# Mutating a minibinder against a halobacterial UspA protein

The target is a UspA-family nucleotide-binding protein from Halobacteria, or possibly one domain of it.

Target sequence: MSFETYLVPTDGSDPAEAAAERAFDLAAQCNASIHVLSVADDSVWAGIAQGDDTAEIRERLHERASNRALTLRKDAQDRGLDAIVAVRTGTPADEIVEYASTEPIDAIVMGTAGRGGLRRAIVGSVADKVVRTAPVPVMTVNTTTAEGDDPRPLATPTG

Starting minibinder: SDEDDEKIRELLKIARLLVRSLKRKGIDKGEIIEIYVKLGGRIILIKIDRSPGKASIRIYVFD

Co-folded model of the target and the binder:
């Protein structure tokens, strides 16, 4: 009944891919639908975009965002999931939260890159801002690596 | 509240599904999955540790 539609933001990174896989697994079990959202981050060109190349840079960023989203939608569809794509331009955290506020989204599923010393990288990360401001539950996925068999000792007052 | 209790119960059902899918799909890598939800004036964190050979669900309440 609840949690019938998941928002899956992607920036094409490995953490985003891992989170998308978890969202797809859960959606298959719960018969939920997927919205794949890719944000063309316009802050990249705000500090350097002068002169005639601004439109070309914006178009390339939008095309990259679109390709990421289409690739992930195809993966969802290959699993038999109902999935649609959206592409937005702006600040990623703001666009993710706005999309979840204006579309029929029940939960956000996204990755985080934090491990060890930064403890979820809450300050300054997209995931941190989304968690703090989203109007729906946020599921974060952090995949530990094989190197996680030997964690850094800084976080160990031993156990 | 009854509405908050029902929402938490649904989220725990999801957490249990995530633990079950770990056993089915593979256990080569561990994962930490955290579900953040705001209920009333509180933040609820459901932390799912899917370490190989070991799985746990813990609930934290912040205000």
């Amino acid at each position: 009944m609840s949690f019938e539609t998941y928002l899956v933001p992607t920036d094409g990174s490995d953490p985003a891919e891992a989170a998308a896989e978890r969202a797809f697994d859960l959606a298959a079990q719960c018969n939920a639908s997927i919205h794949v959202l890719s944000v063309a981050d316009d802050s990249v060109w705000a500090g350097i975009a002068q002169g005639d190349d601004t439109a070309e840079i914006r178009e390339r960023l939008h095309e990259r965002a679109s390709n990421r989203a289409l690739t992930l939608r195809k993966d969802a569809q290959d699993r038999g999931l109902d999935a649609i794509v959206a592409v937005r331009t702006g600040t990623p955290a703001d666009e993710i939260v706005e999309y979840a506020s204006t579309e029929p989204i029940d939960a956000i599923v996204m990755g985080t890159a934090g491990r060890g010393g930064l403890r979820r990288a809450i300050v300054g990360s997209v995931a941190d801002k989304v968690v703090r401001t989203a109007p729906v539950p946020v599921m974060t996925v952090n995949t530990t690596t094989a190197e996680g068999d030997d964690p850094r000792p800084l976080a160990t007052p031993t156990g | 509240s009854d509405e908050d209790d029902e929402k938490i119960r649904e989220l725990l059902k999801i957490a249990r599904l995530l633990v079950r899918s770990l056993k089915r799909k593979g256990i080569d890598k561990g994962e930490i999955i955290e579900i953040y939800v705001k209920l009333g004036g509180r933040i609820i964190l459901i932390k799912i540790d899917r370490s190989p050979g070991k799985a746990s669900i813990r609930i934290y309440v912040f205000d």

All structures and binding effects described here are predicted by computer rather than measured in a lab.

## 1. Can leucine stand in for I14?

I14->L, in the binder's first helix, is predicted to diminish binding. Both side chains rest against the target's F3 and L26, though the mutant loses a distant backbone hydrogen bond between binder G30 and target T144. Leucine branches farther from the backbone than isoleucine, and that shape may suit this hydrophobic patch less well. The starting design remains the current lead.

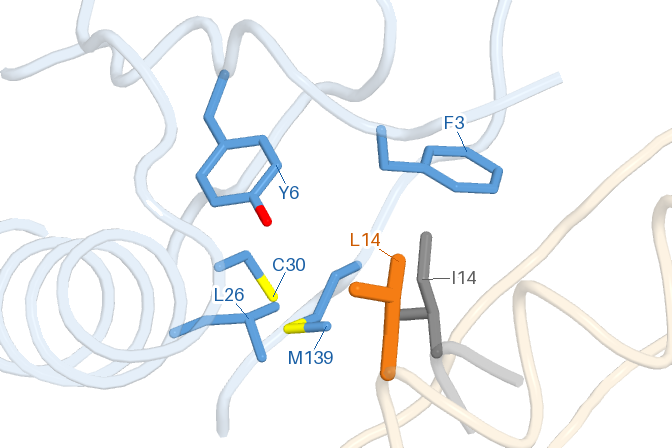
I14->L near target F3, L26 and M139, with the old side chain in gray, the new one in orange and target residues in blue. Here and below, any dashes link polar atoms that lie close in one sampled model; a bond that most other predictions lack is treated as absent in the text.

## 2. What does a lysine do at loop position 30?

G30->K makes a better predicted binder and becomes the current lead. In the loop before the binder's first strand, glycine hydrogen-bonds to both the backbone and the side chain of target T144. Lysine keeps only the backbone bond, so the contacts don't explain the gain. Replacing a flexible glycine may steady the loop.

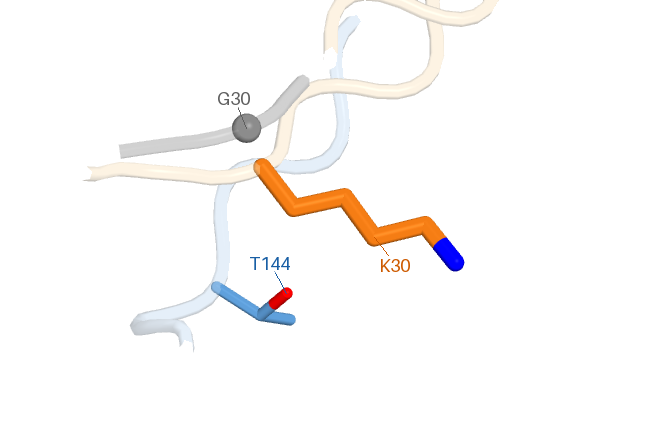
G30->K beside target T144.

## 3. How does a smaller side chain fare at I35?

Adding I35->V to the current lead is predicted to diminish binding. This position in the binder's first strand touches target M139 before and after the mutation. Valine is one carbon smaller and probably fills the space less completely. Binder L17 also loses touch with target L26.

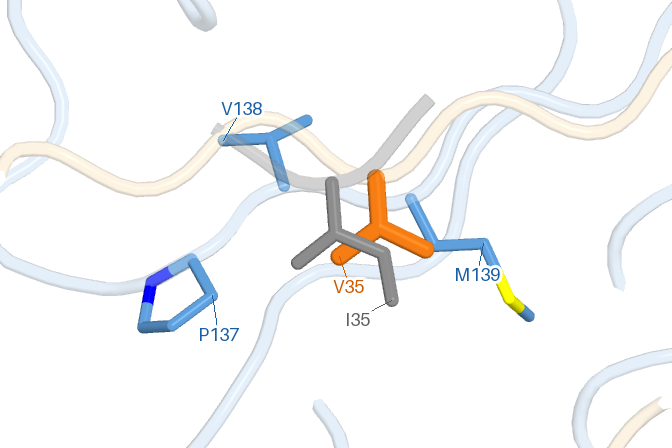
I35->V with target P137, V138 and M139.

## 4. What about valine at position 14?

The I14->V variant is a poorer predicted binder than the current lead. Valine still reaches the target's F3 and L26, but binder K7 and L17, on the same helix, lose their respective contacts with those residues. Since leucine also falls short, the site seems to favor both the size and the branching of isoleucine.

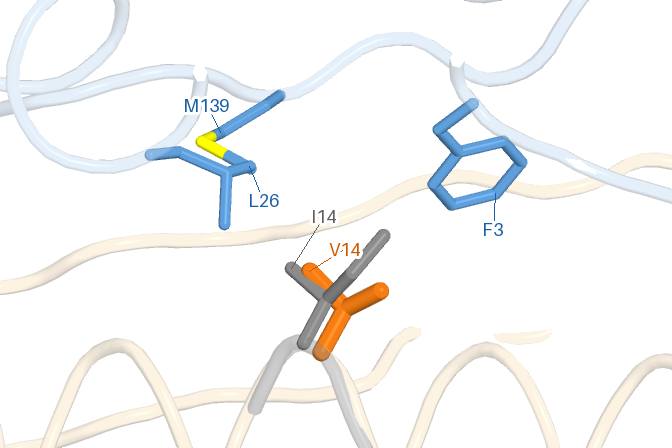
I14->V with target F3, L26 and M139.

## 5. What happens with a tyrosine at position 33?

I33->Y is predicted to diminish binding sharply. In the first strand, isoleucine nestles against target R22, M139 and V141. Tyrosine keeps these partners and adds a hydrogen bond to R22, but the binder shifts on the target and its K30 loses the backbone bond to T144. The ring is probably too bulky for the space.

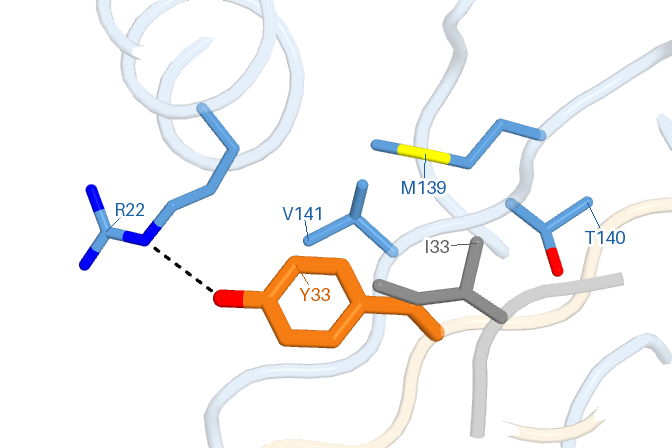
I33->Y among target R22, M139, T140 and V141.

## 6. Can asparagine take over from K38?

K38->N yields a much poorer predicted binder. Toward the end of the first strand, lysine lies against target R132 and donates a hydrogen bond to its backbone, while asparagine makes no lasting contact. R132 sits near the end of a helix, where exposed carbonyls welcome a positive group. Asparagine is neutral and likely too short to reach them.

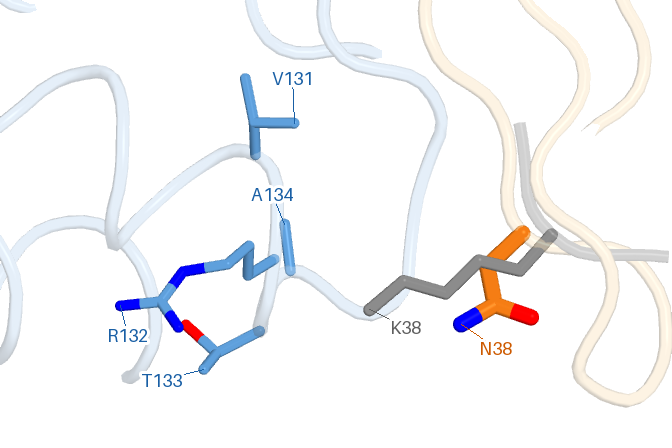
K38->N near target V131, R132, T133 and A134.

## 7. What follows from trimming R50 to alanine?

R50->A is predicted to boost binding. The arginine, on the binder's second strand, puts a positive charge close to target R22, and alanine leaves the target alone. Relief of that repulsion is the likely benefit.

A few contacts drop away, including binder L17 with target L26, but binder L18 and L22 now settle against R22, and binder K25 forms a salt bridge with target E21. The current lead now carries G30->K and R50->A.

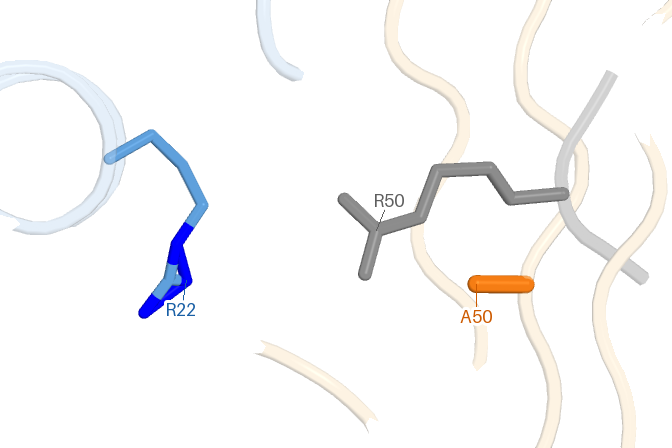
R50->A near target R22.

## 8. How does phenylalanine compare with I33?

With I33->F, the design is a far poorer predicted binder than the current lead. The ring touches target R22 and V141 but gives up isoleucine's contact with M139, as does binder L18. Rings with and without a hydroxyl both fare badly here, which points to aromatic size and shape as the trouble.

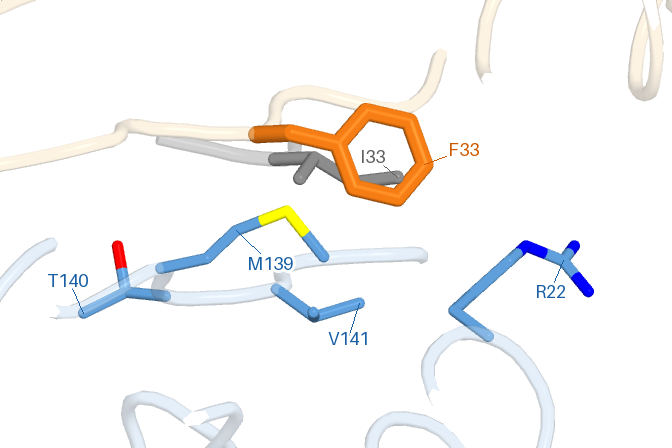
I33->F among target R22, M139, T140 and V141.

## 9. Can arginine take over from K38?

K38->R leaves predicted binding about the same. In the current lead, lysine hydrogen-bonds to the backbone of target V131 and R132. Arginine does likewise and also leans on R132. Set beside the asparagine result, this suggests that the site wants a long, positive hydrogen-bond donor, and either will serve. The current lead keeps lysine.

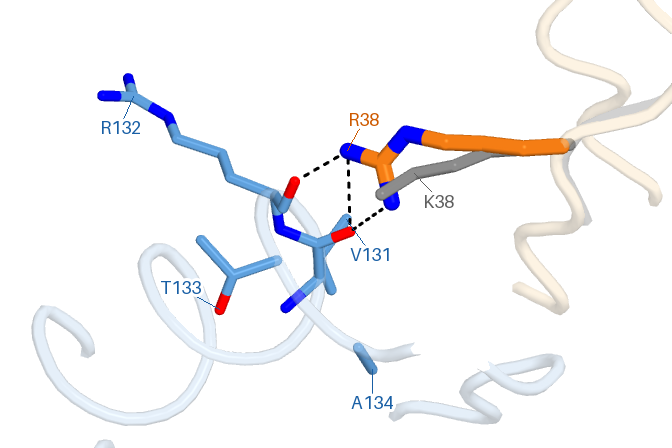
K38->R near target V131, R132, T133 and A134.

## 10. Does the side chain of K29 matter?

K29->G has little predicted effect on binding and is not carried forward. This loop lysine has no stable partner on the target in the current lead, and glycine only grazes target T144. There seems to be little here for a side chain to hold.

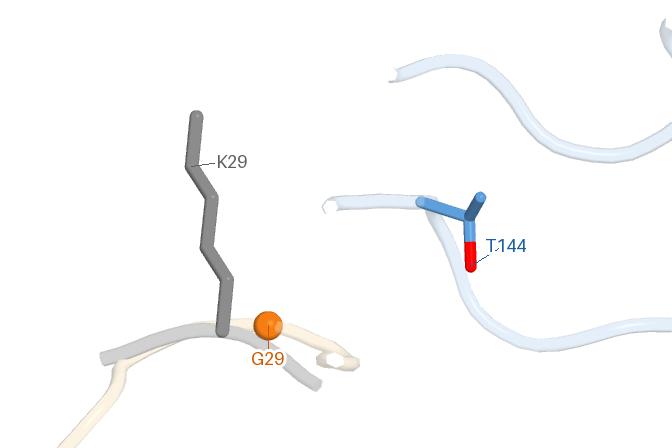
K29->G beside target T144.

## 11. Does position 34 need its charge?

The E34->N variant is a comparable predicted binder, and the current lead keeps glutamate. Either residue pairs with target T140 through backbone hydrogen bonding, helping join the binder's first strand to the target's sheet. That pairing needs no particular charge, which likely explains the tolerance.

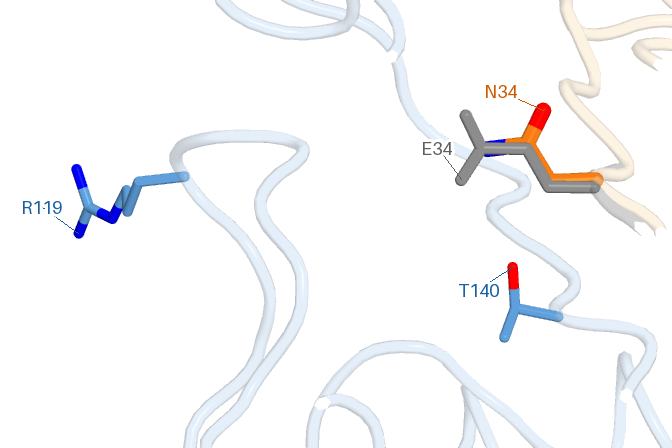
E34->N with target R119 and T140.

## 12. What does the hydroxyl of Y36 contribute?

Removing it with Y36->F leaves predicted binding essentially unchanged. Like tyrosine, phenylalanine at this first-strand position lies against target V131 and pairs with the backbone of V138, and it also touches T140. The hydroxyl appears dispensable, but with no clear gain, tyrosine stays.

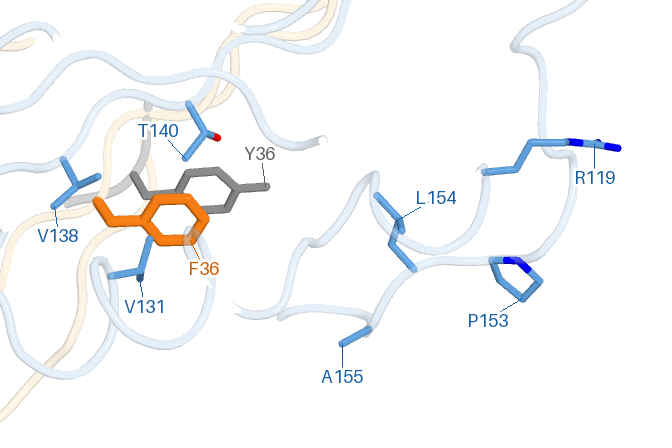
Y36->F near target V131, V138 and T140.

## 13. Can leucine stand in for I35?

I35->L gives a poorer predicted binder. The contact with target M139 survives, so the contacts alone offer no explanation. Leucine matches isoleucine's size but lacks the beta branching that suits a strand, while valine has the branching without the size. Position 35 may need both.

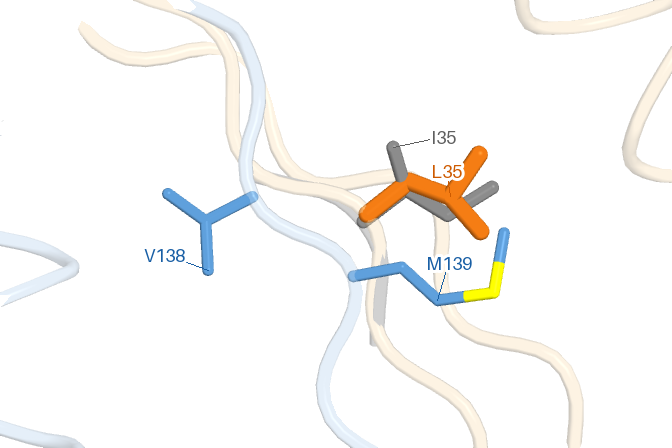
I35->L with target V138 and M139.

## 14. Does position 36 need a ring?

Y36->V is predicted to bind about as well as the current lead, which stays as it is. Valine preserves both the contact with target V131 and the backbone bond to V138. A modest hydrophobic side chain that sits comfortably in a strand is apparently enough.

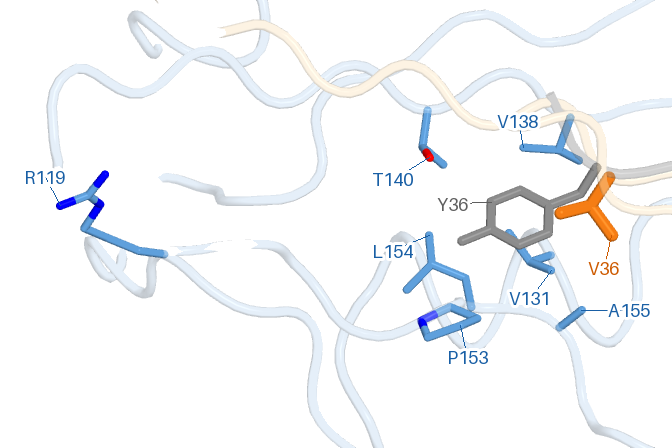
Y36->V near target V131, V138 and T140.

## 15. What does a hydroxyl do at position 62?

F62->Y makes no clear difference to predicted binding and is not kept. On the binder's third strand, phenylalanine rests on target P157, whereas tyrosine rests on neighboring T156. Both belong to the target's C-terminal tail, which may be pliable enough to accommodate either ring.

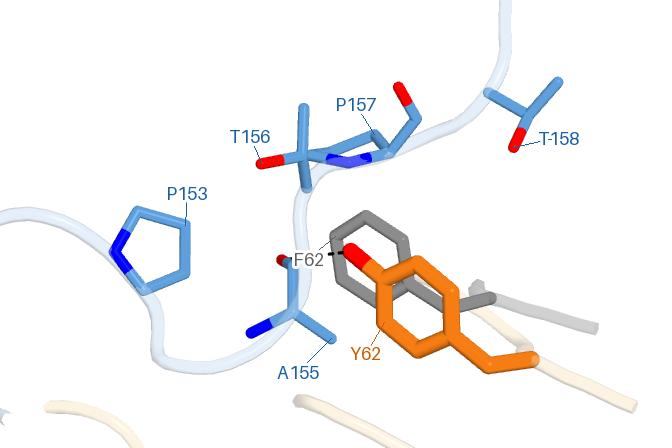
F62->Y near target A155, T156 and P157.

## 16. What happens when E31 becomes glycine?

E31->G is predicted to diminish binding greatly. At the start of the first strand, glutamate forms a salt bridge with target R22 and sits against T143. Glycine merely brushes target N142 and T143. Losing the charge partner for R22 is a likely cause, although glycine may also loosen the strand, and this step cannot separate the two.

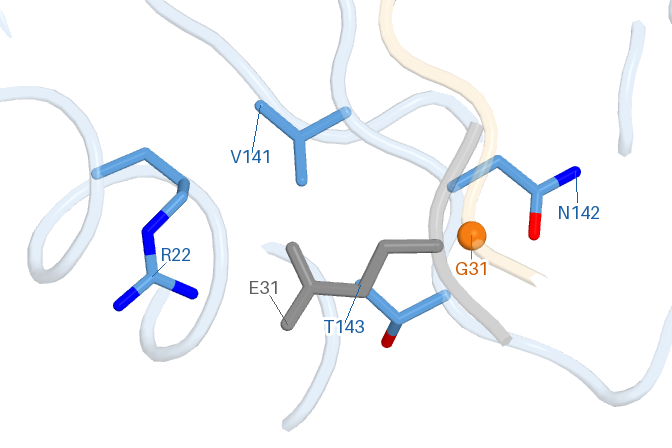
E31->G with target R22, V141, N142 and T143.

## 17. How does valine compare with I43?

I43->V is neither a better nor a poorer predicted binder to any clear degree. Isoleucine, on the second strand, has no consistent contact with the target, while valine touches target T156. This extra contact with the tail seems to count for little, and the current lead stands.

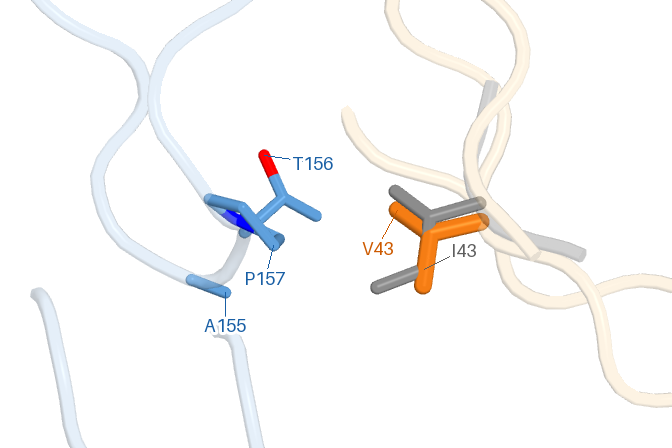
I43->V near target A155, T156 and P157.

## What does this target want from a binder?

The best design overall carries just G30->K and R50->A. It is a far better predicted binder than the starting design, and its interface is modelled with confidence.

Final sequence: SDEDDEKIRELLKIARLLVRSLKRKGIDKKEIIEIYVKLGGRIILIKIDASPGKASIRIYVFD

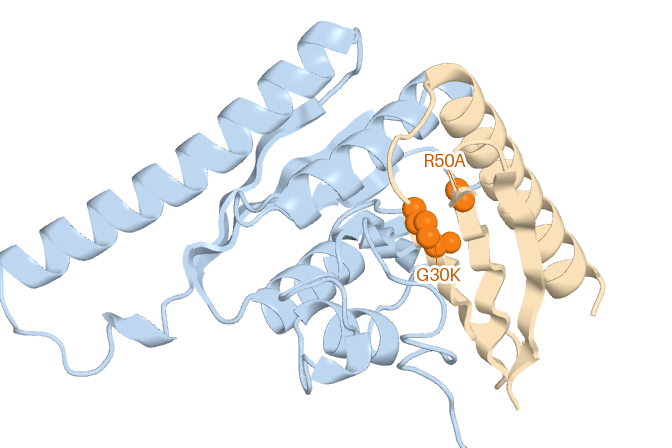
The final complex, with the target in pale blue, the binder in pale orange and the side chains changed by G30->K and R50->A as orange spheres.

The predictions favor a binder strand that extends the target's sheet, with positions 32, 34 and 36 pairing through their backbones with target N142, T140 and V138. Side chains at 34 and 36 have some freedom, as do those at 29, 43 and 62.

The hydrophobic contacts are choosier. Isoleucine is favored at binder position 14, against target F3 and L26, and at 33 and 35, against M139. Leucine and valine are best avoided at 14 and 35, and aromatic rings especially so at 33.

Among the polar residues, the predictions favor glutamate at binder position 31 to pair with target R22, and a small neutral residue at 50 in place of an arginine that can repel R22. Position 38 does best with lysine or arginine reaching the backbone of target V131 and R132, and poorly with the shorter asparagine. Lysine is preferred to glycine at 30, for reasons the contacts leave open.